How can a small helical protein fit a surface where nonpolar side chains lie among charges of both signs? That is the problem posed by this site on a type II toxin-antitoxin system RelE/ParE family toxin from Labrys.

Target sequence: MRYSKLAKEDLLKIWRDISAHDEVAADRILDLIRDRCDLLRDQPRLGAQRPEIGEGARVLIVEKWLAFYREIAGGVQIVRVVDGRRDLKQIEWSH

Starting minibinder, 91 residues: HVSESEFEKLAKRAEKLSKDEIKEIGKELVKSGFSYQTHKPLVGMFTSYNDIANNPDLQKDAFEQFKQFLKDNPEAKEALEVIKKKLEEAQ

Computed backbone of the complex, before any changes:
Amino acid sequence: MRYSKLAKEDLLKIWRDISAHDEVAADRILDLIRDRCDLLRDQPRLGAQRPEIGEGARVLIVEKWLAFYREIAGGVQIVRVVDGRRDLKQIEWSH
Amino acid sequence: HVSESEFEKLAKRAEKLSKDEIKEIGKELVKSGFSYQTHKPLVGMFTSYNDIANNPDLQKDAFEQFKQFLKDNPEAKEALEVIKKKLEEAQ
């Protein structure tokens, strides 16, 4: 399991935005996202395919959050983690 | 087999549950022998469907994710029957 640089930055921003108001909720949401993404170690095809986002891209839905990922040699890479209510066409797919 | 309309109905019932009712579902699943890795994600998929109701394409993805989870975790089909029964009793 590997998180891209952008995915790590996404998670940090999510934590910071929530923790400004509720640190316990911020920790819970990050733990939830990580726990659900850990399912991909054994179930890499759990998320629906999203080829328009990038080659081999899939989306895992965790409450209102989306984890975009792809299969790589030896596992999966989490590429981005975004709010599922925003405009997805503006998501930069890199790293 | 669960259709998308059945899944949506279950998600709407789950949205109306109190914290105590959610606890009772969890207790029943533990008593029935289902693992944490089975029942927590399954309940969470109903929450996901409700949370993204503003985007029908994502709601379809949430349903496909639910179907794939049942495929990948055969024991989850039995856990789902327990959840369905509790959701009906809570109404």

The binder meets the target mainly through its third and fourth helices. Every structure and binding outcome here is a computed prediction, not a measurement. Each candidate is made from the best design so far and compared with it.

Does Q65E improve complementarity with the target?

Result: No, predicted binding worsens. On binder helix 4, Glu65 keeps glutamine's hydrogen bond to the target's Ile61 backbone and adds a salt bridge to its Arg36, but stops packing against Ile61. The bridge may not repay the cost of partly burying a charge. The starting design stays.

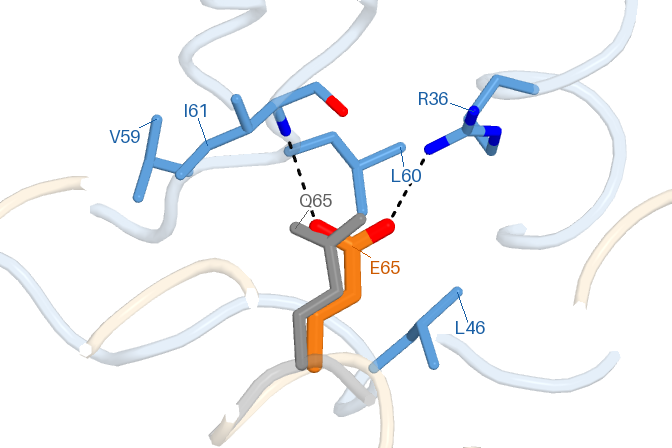
Q65E, with the old side chain gray, the new one orange, and target residues, including Arg36 and Ile61, blue. Here and below, any dashes link polar atoms that lie close in one sampled model; only those that persist from model to model count as bonds in the text.

Is S48P/I52W an upgrade?

Result: No, it is a predicted sidegrade and is set aside. Both helix 3 positions lose steady contact, Ser48 having met target Glu63 and Ile52 target Ile61. Binder Asp51 also stops approaching the like-charged target Glu63, which may offset those losses.

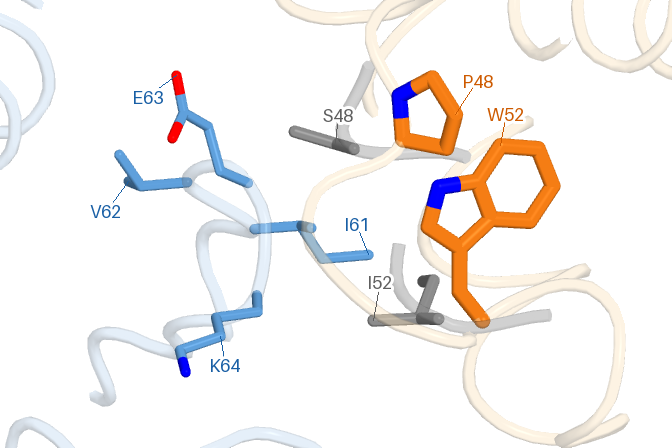
S48P/I52W beside target Ile61 and Glu63.

Does P41N/Q65E leave binding unchanged?

Result: No, predicted binding goes up, and both mutations are carried forward. On binder helix 3, Asn41 touches target Leu39 but gives up proline's contact with target Arg36. That arginine now forms a salt bridge with binder Glu65 and a backbone hydrogen bond with binder Gly44. Since Q65E alone is unfavorable, P41N makes the difference in this pairing, perhaps by letting the helix settle around the arginine.

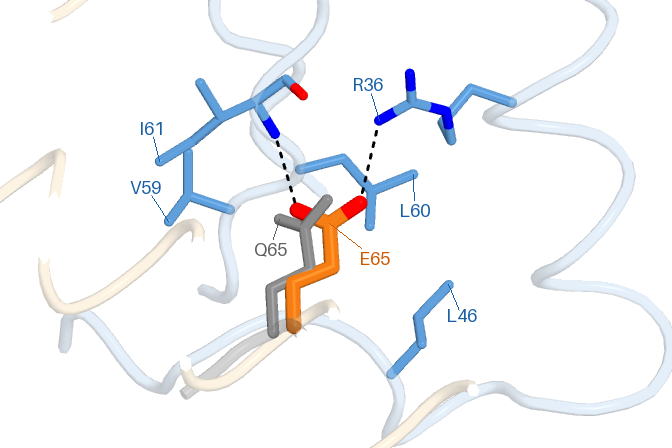
Q65E, from P41N/Q65E, near target Arg36, Leu46 and Leu60.

Does K40R/A62R affect how the binder binds?

Result: It seems to: predicted binding weakens sharply, and the pair is dropped. Beforehand, binder Lys40 pairs with target Asp35 and binder Ala62 rests against target Ile61. The candidate cannot be placed reliably on the target, so neither mutation can be singled out.

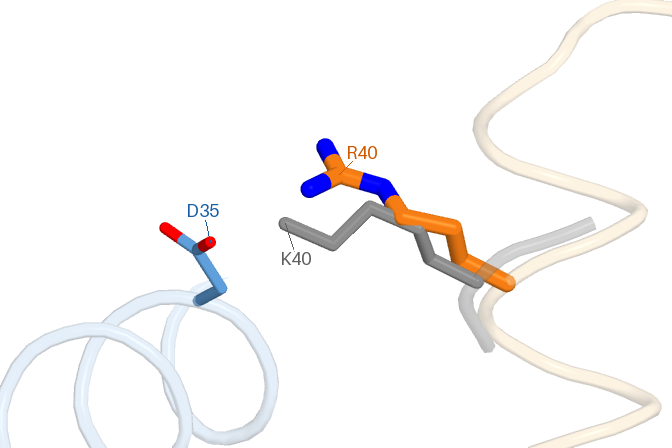
K40R beside target Asp35.

What is the binding consequence of D51A?

Result: Enhanced predicted binding, so the mutation is kept. On binder helix 3, Asp51 touches target Glu63 and Lys64, bringing two carboxylates close together. Alanine keeps the Glu63 contact without the charge, probably relieving repulsion. Binder Asp61 also gains packing against target Val59 and Ile61.

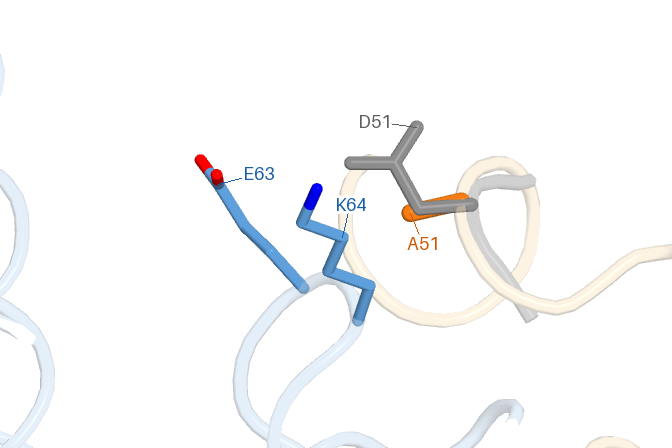
D51A beside target Glu63 and Lys64.

Does A62N improve the fit at the interface?

Result: No, modelled binding worsens, and alanine stays. Ala62, on binder helix 4, sits against target Ile61, whereas asparagine only grazes it. A polar amide probably suits this nonpolar neighbor poorly.

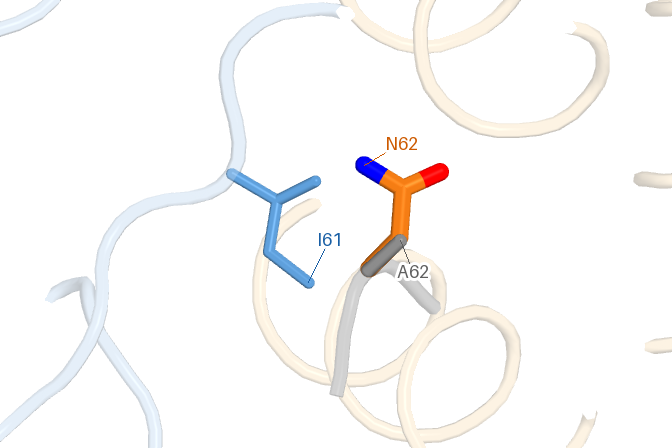
A62N beside target Ile61.

Is L58I an upgrade?

Result: No, the prediction is more of a sidegrade, so leucine remains. On binder helix 4, both side chains touch target Leu66, and isoleucine exchanges target Gly84 for Leu88, apparently an even trade.

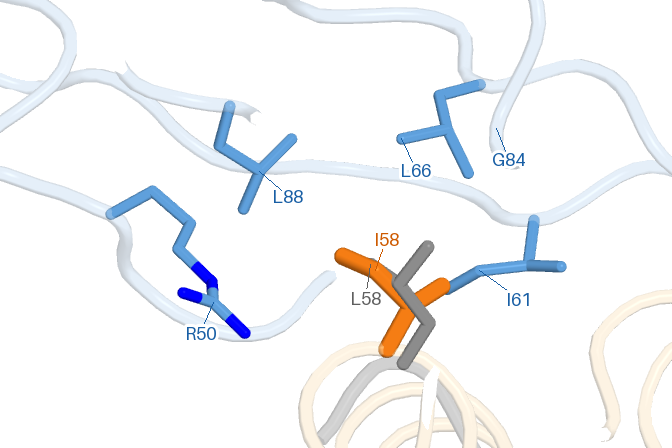
L58I among target Leu66, Gly84 and Leu88.

Does I52V/E65T leave binding unchanged?

Result: Yes, predicted binding is about the same, and the pair is not adopted. Binder Val52 scarcely reaches target Ile61. Binder Thr65 loses the salt bridge to target Arg36 and hydrogen-bonds to the target backbone at Leu46 instead of Ile61. The bridge therefore seems dispensable, at least with this substitute bond.

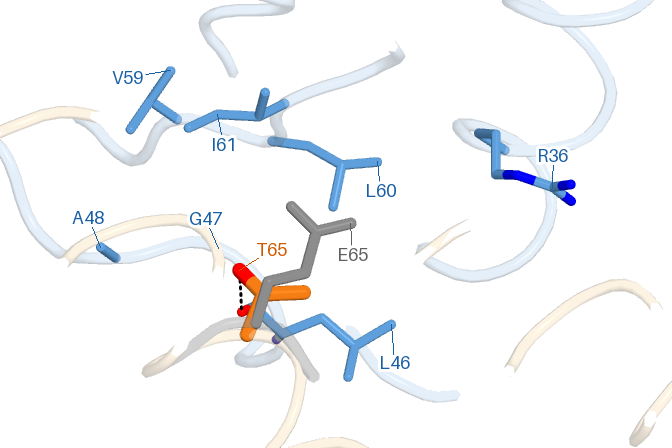
E65T near target Arg36, Leu46 and Ile61.

Does D72F affect binding?

Result: It doesn't appear to in the prediction, so aspartate stays. Late in binder helix 4, phenylalanine keeps the contact with target Gln43 and adds target Asp42. These polar neighbors may offer an aromatic ring little reward.

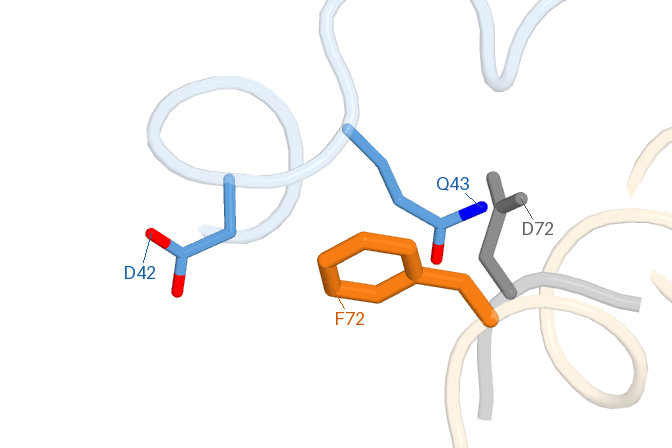
D72F beside target Asp42 and Gln43.

What does I52V/A62L mean for binding?

Result: Essentially unaltered predicted binding, and neither mutation is kept. Both binder positions still lie against target Ile61, although position 52 loses target Lys64. This patch seems to accept nonpolar side chains of different sizes.

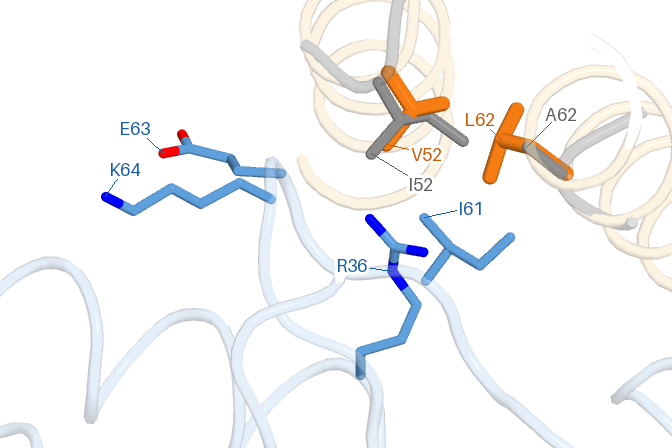
I52V/A62L around target Ile61 and Lys64.

Does Q68N/D72G improve complementarity with the target?

Result: Yes, predicted binding improves, and both mutations are carried forward. On binder helix 4, Gln68 simply leans on target Leu46. The shorter Asn68 keeps that contact and adds backbone hydrogen bonds with target Gln43 and Leu46, while binder Gly72 largely lets go of Gln43. The new bonds are a plausible cause, but neither mutation is tested alone.

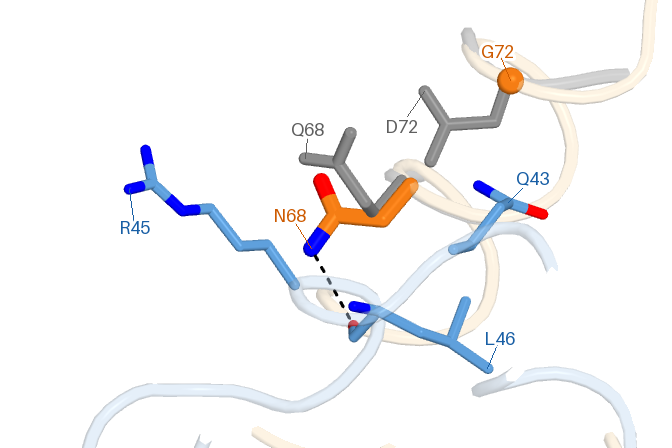
Q68N/D72G beside target Gln43, Arg45 and Leu46.

Is L58V/E65F an upgrade?

Result: No, it is a predicted downgrade and is discarded. Binder Val58 keeps target Leu66 and trades target Gly84 for Ile61. Binder Phe65 lies against target Arg36, Leu39, Leu46 and Leu60 but forfeits glutamate's salt bridge and backbone hydrogen bond. Packing may not replace those polar links, though valine could contribute too.

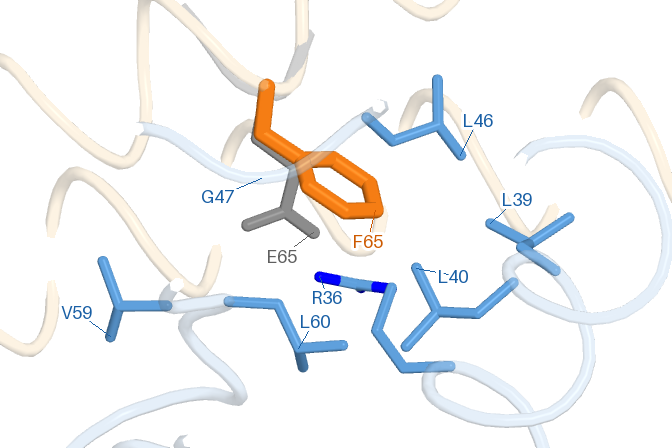
E65F among target Arg36, Leu39, Leu46 and Leu60.

Does D61Y/E65K leave binding unchanged?

Result: No, predicted binding falls steeply, and the pair is rejected. It removes the partners of two arginines: binder Asp61 pairs with target Arg50, and binder Glu65 with target Arg36. Lost charge complementarity is a likely cause, but no dependable bound structure emerges.

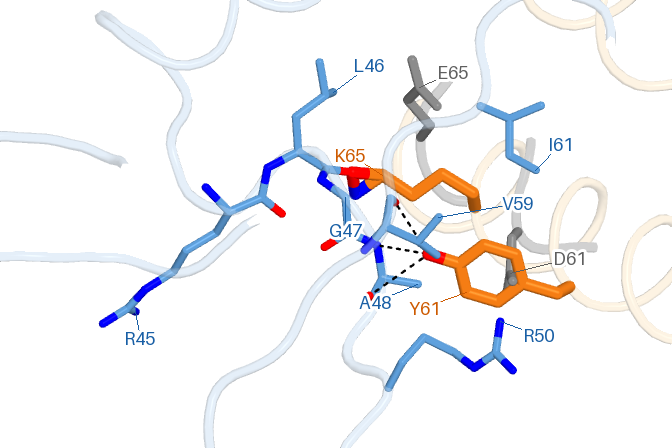
D61Y/E65K near target Leu46, Arg50 and Ile61.

Does N41S/S48H affect how the binder binds?

Result: It seems to: modelled binding weakens greatly, and neither mutation is kept. Binder Ser41 nearly loses target Leu39. Binder Ser48 hydrogen-bonds to target Arg36 and to the target backbone at Ile61 and Glu63, whereas histidine touches these residues without those bonds. Either loss could matter.

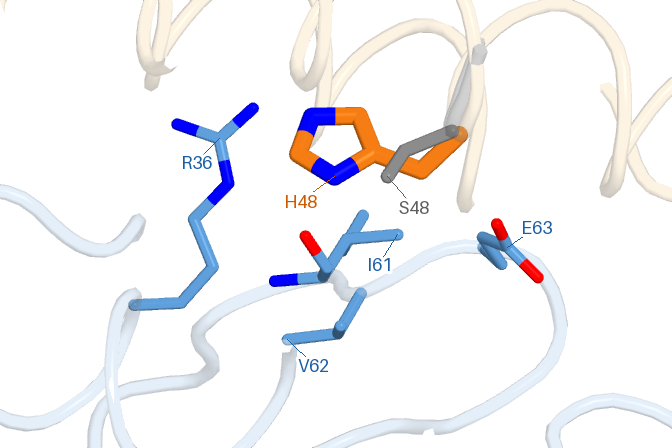
S48H, from N41S/S48H, among target Arg36, Ile61 and Glu63.

What is the binding consequence of E65R?

Result: Greatly reduced predicted binding, so glutamate stays. A long, positive side chain replaces the salt-bridge partner of target Arg36. Repulsion and crowding are plausible, although the modelled complex is too uncertain to show either.

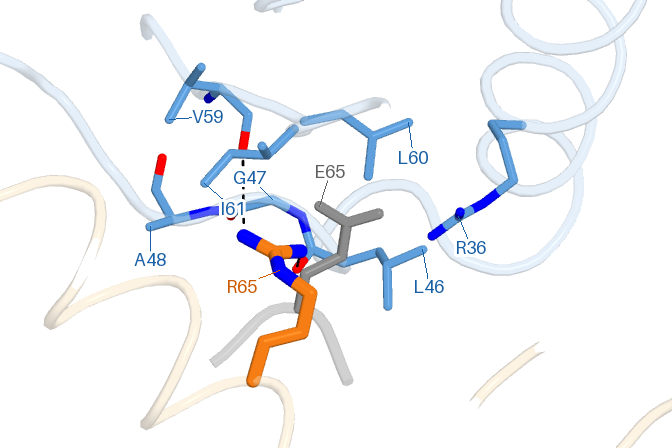
E65R near target Arg36, Leu46 and Leu60.

Does T47H/E65Y improve the fit at the interface?

Result: No, predicted binding is far worse, and the pair is dropped. Binder His47 loses threonine's contact with target Glu63. Binder Tyr65 touches target Leu39, Leu46 and Leu60 but makes neither of glutamate's polar links. Target Arg36 also loses binder Gly44, Met45 and Ser48, suggesting that the network around it is disrupted.

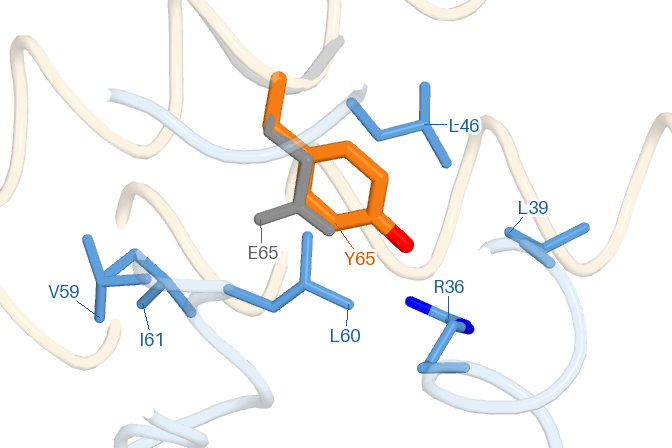
E65Y among target Arg36, Leu39, Leu46 and Leu60.

Is I52V/E64R an upgrade?

Result: No, it is a computed sidegrade and is not adopted. Binder Val52 still meets target Ile61, while binder Arg64 only brushes target Ala48, against which glutamate rests. Charge reversal may be tolerated here because binder Glu64 has no salt bridge with the target to lose.

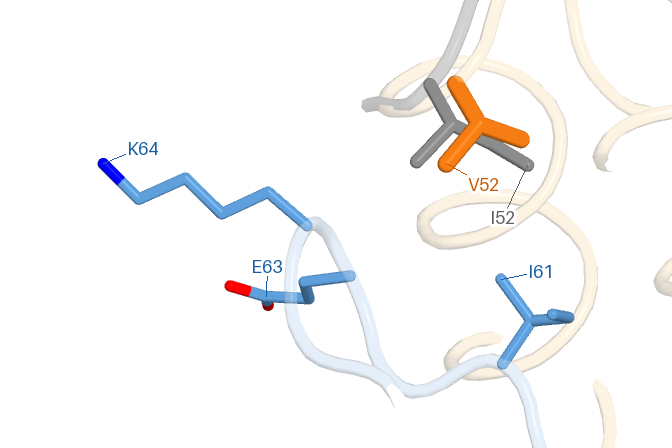
I52V near target Ile61, Glu63 and Lys64.

Does S48H alone leave binding unchanged?

Result: No, predicted binding drops sharply, and serine stays. Histidine touches more of the target and keeps hydrogen bonds to its Arg36 and Glu63, but loses the one to its Ile61 backbone. Binder Gly44 also loses its bond with target Arg36. The ring is probably too bulky here, and could by itself account for the N41S/S48H outcome.

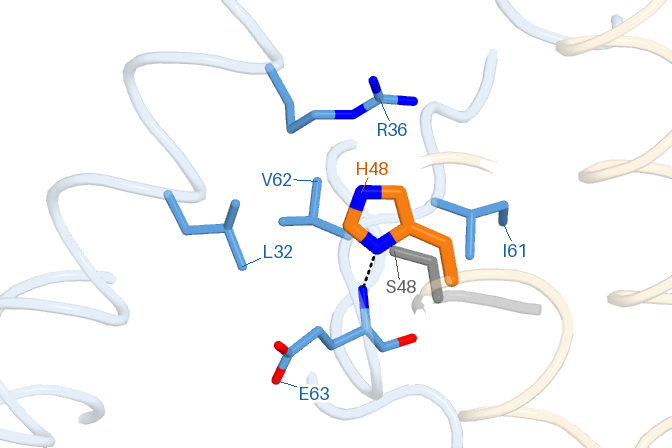
S48H among target Leu32, Arg36, Ile61 and Glu63.

Does L58G/N73H affect binding?

Result: It doesn't appear to in the prediction, and the pair is left out. Binder Gly58 gives up leucine's packing against target Leu66 and Gly84. New hydrogen bonds may compensate, one from His73 in a binder loop to target Gln43, another from binder Asn55 to the target's Gly84 backbone.

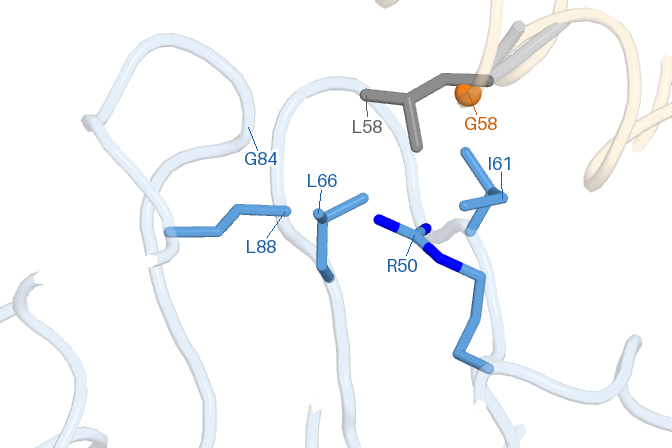
L58G near target Ile61, Leu66 and Gly84.

The best design overall carries P41N/D51A/Q65E/Q68N/D72G. It has a confidently modelled interface and is predicted to bind far better than the start.

Final sequence: HVSESEFEKLAKRAEKLSKDEIKEIGKELVKSGFSYQTHKNLVGMFTSYNAIANNPDLQKDAFEEFKNFLKGNPEAKEALEVIKKKLEEAQ

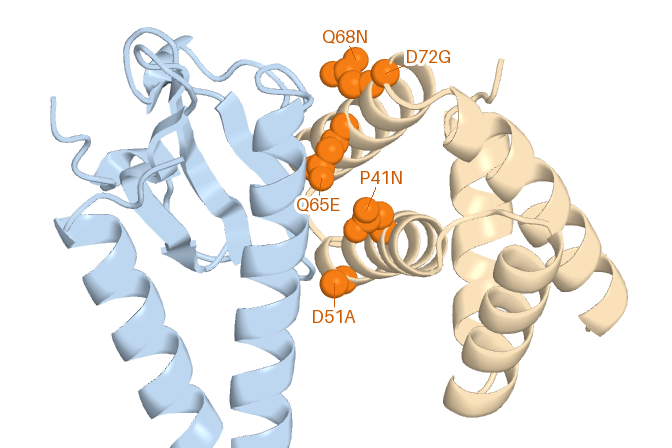
The whole final complex, with the target pale blue, the binder pale orange and side chains that differ from the start as orange spheres.

The predictions favor a binder that combines compact hydrogen-bonding side chains with well-placed charges. On binder helix 3, that means a small Ser48 reaching target Arg36 and the target's backbone, and an uncharged Ala51 beside target Glu63. On helix 4, it means Glu65 facing target Arg36, a gain only alongside binder Asn41, and Asn68 bonding to the target's Gln43 to Leu46 loop, tested only with binder Gly72. Binder Lys40 and Asp61 supply salt bridges to target Asp35 and Arg50, though their separate worth is untested. Nonpolar side chains at binder positions 52 and 62 suit target Ile61, while binder positions 58, 64 and 72 appear more forgiving.

The changes the predictions disfavor in the binder are histidine at 48, a return to aspartate at 51, asparagine at 62 and arginine at 65. Lysine or an aromatic ring at 65 and arginine at 62 also look best avoided, although each appears only with a second mutation.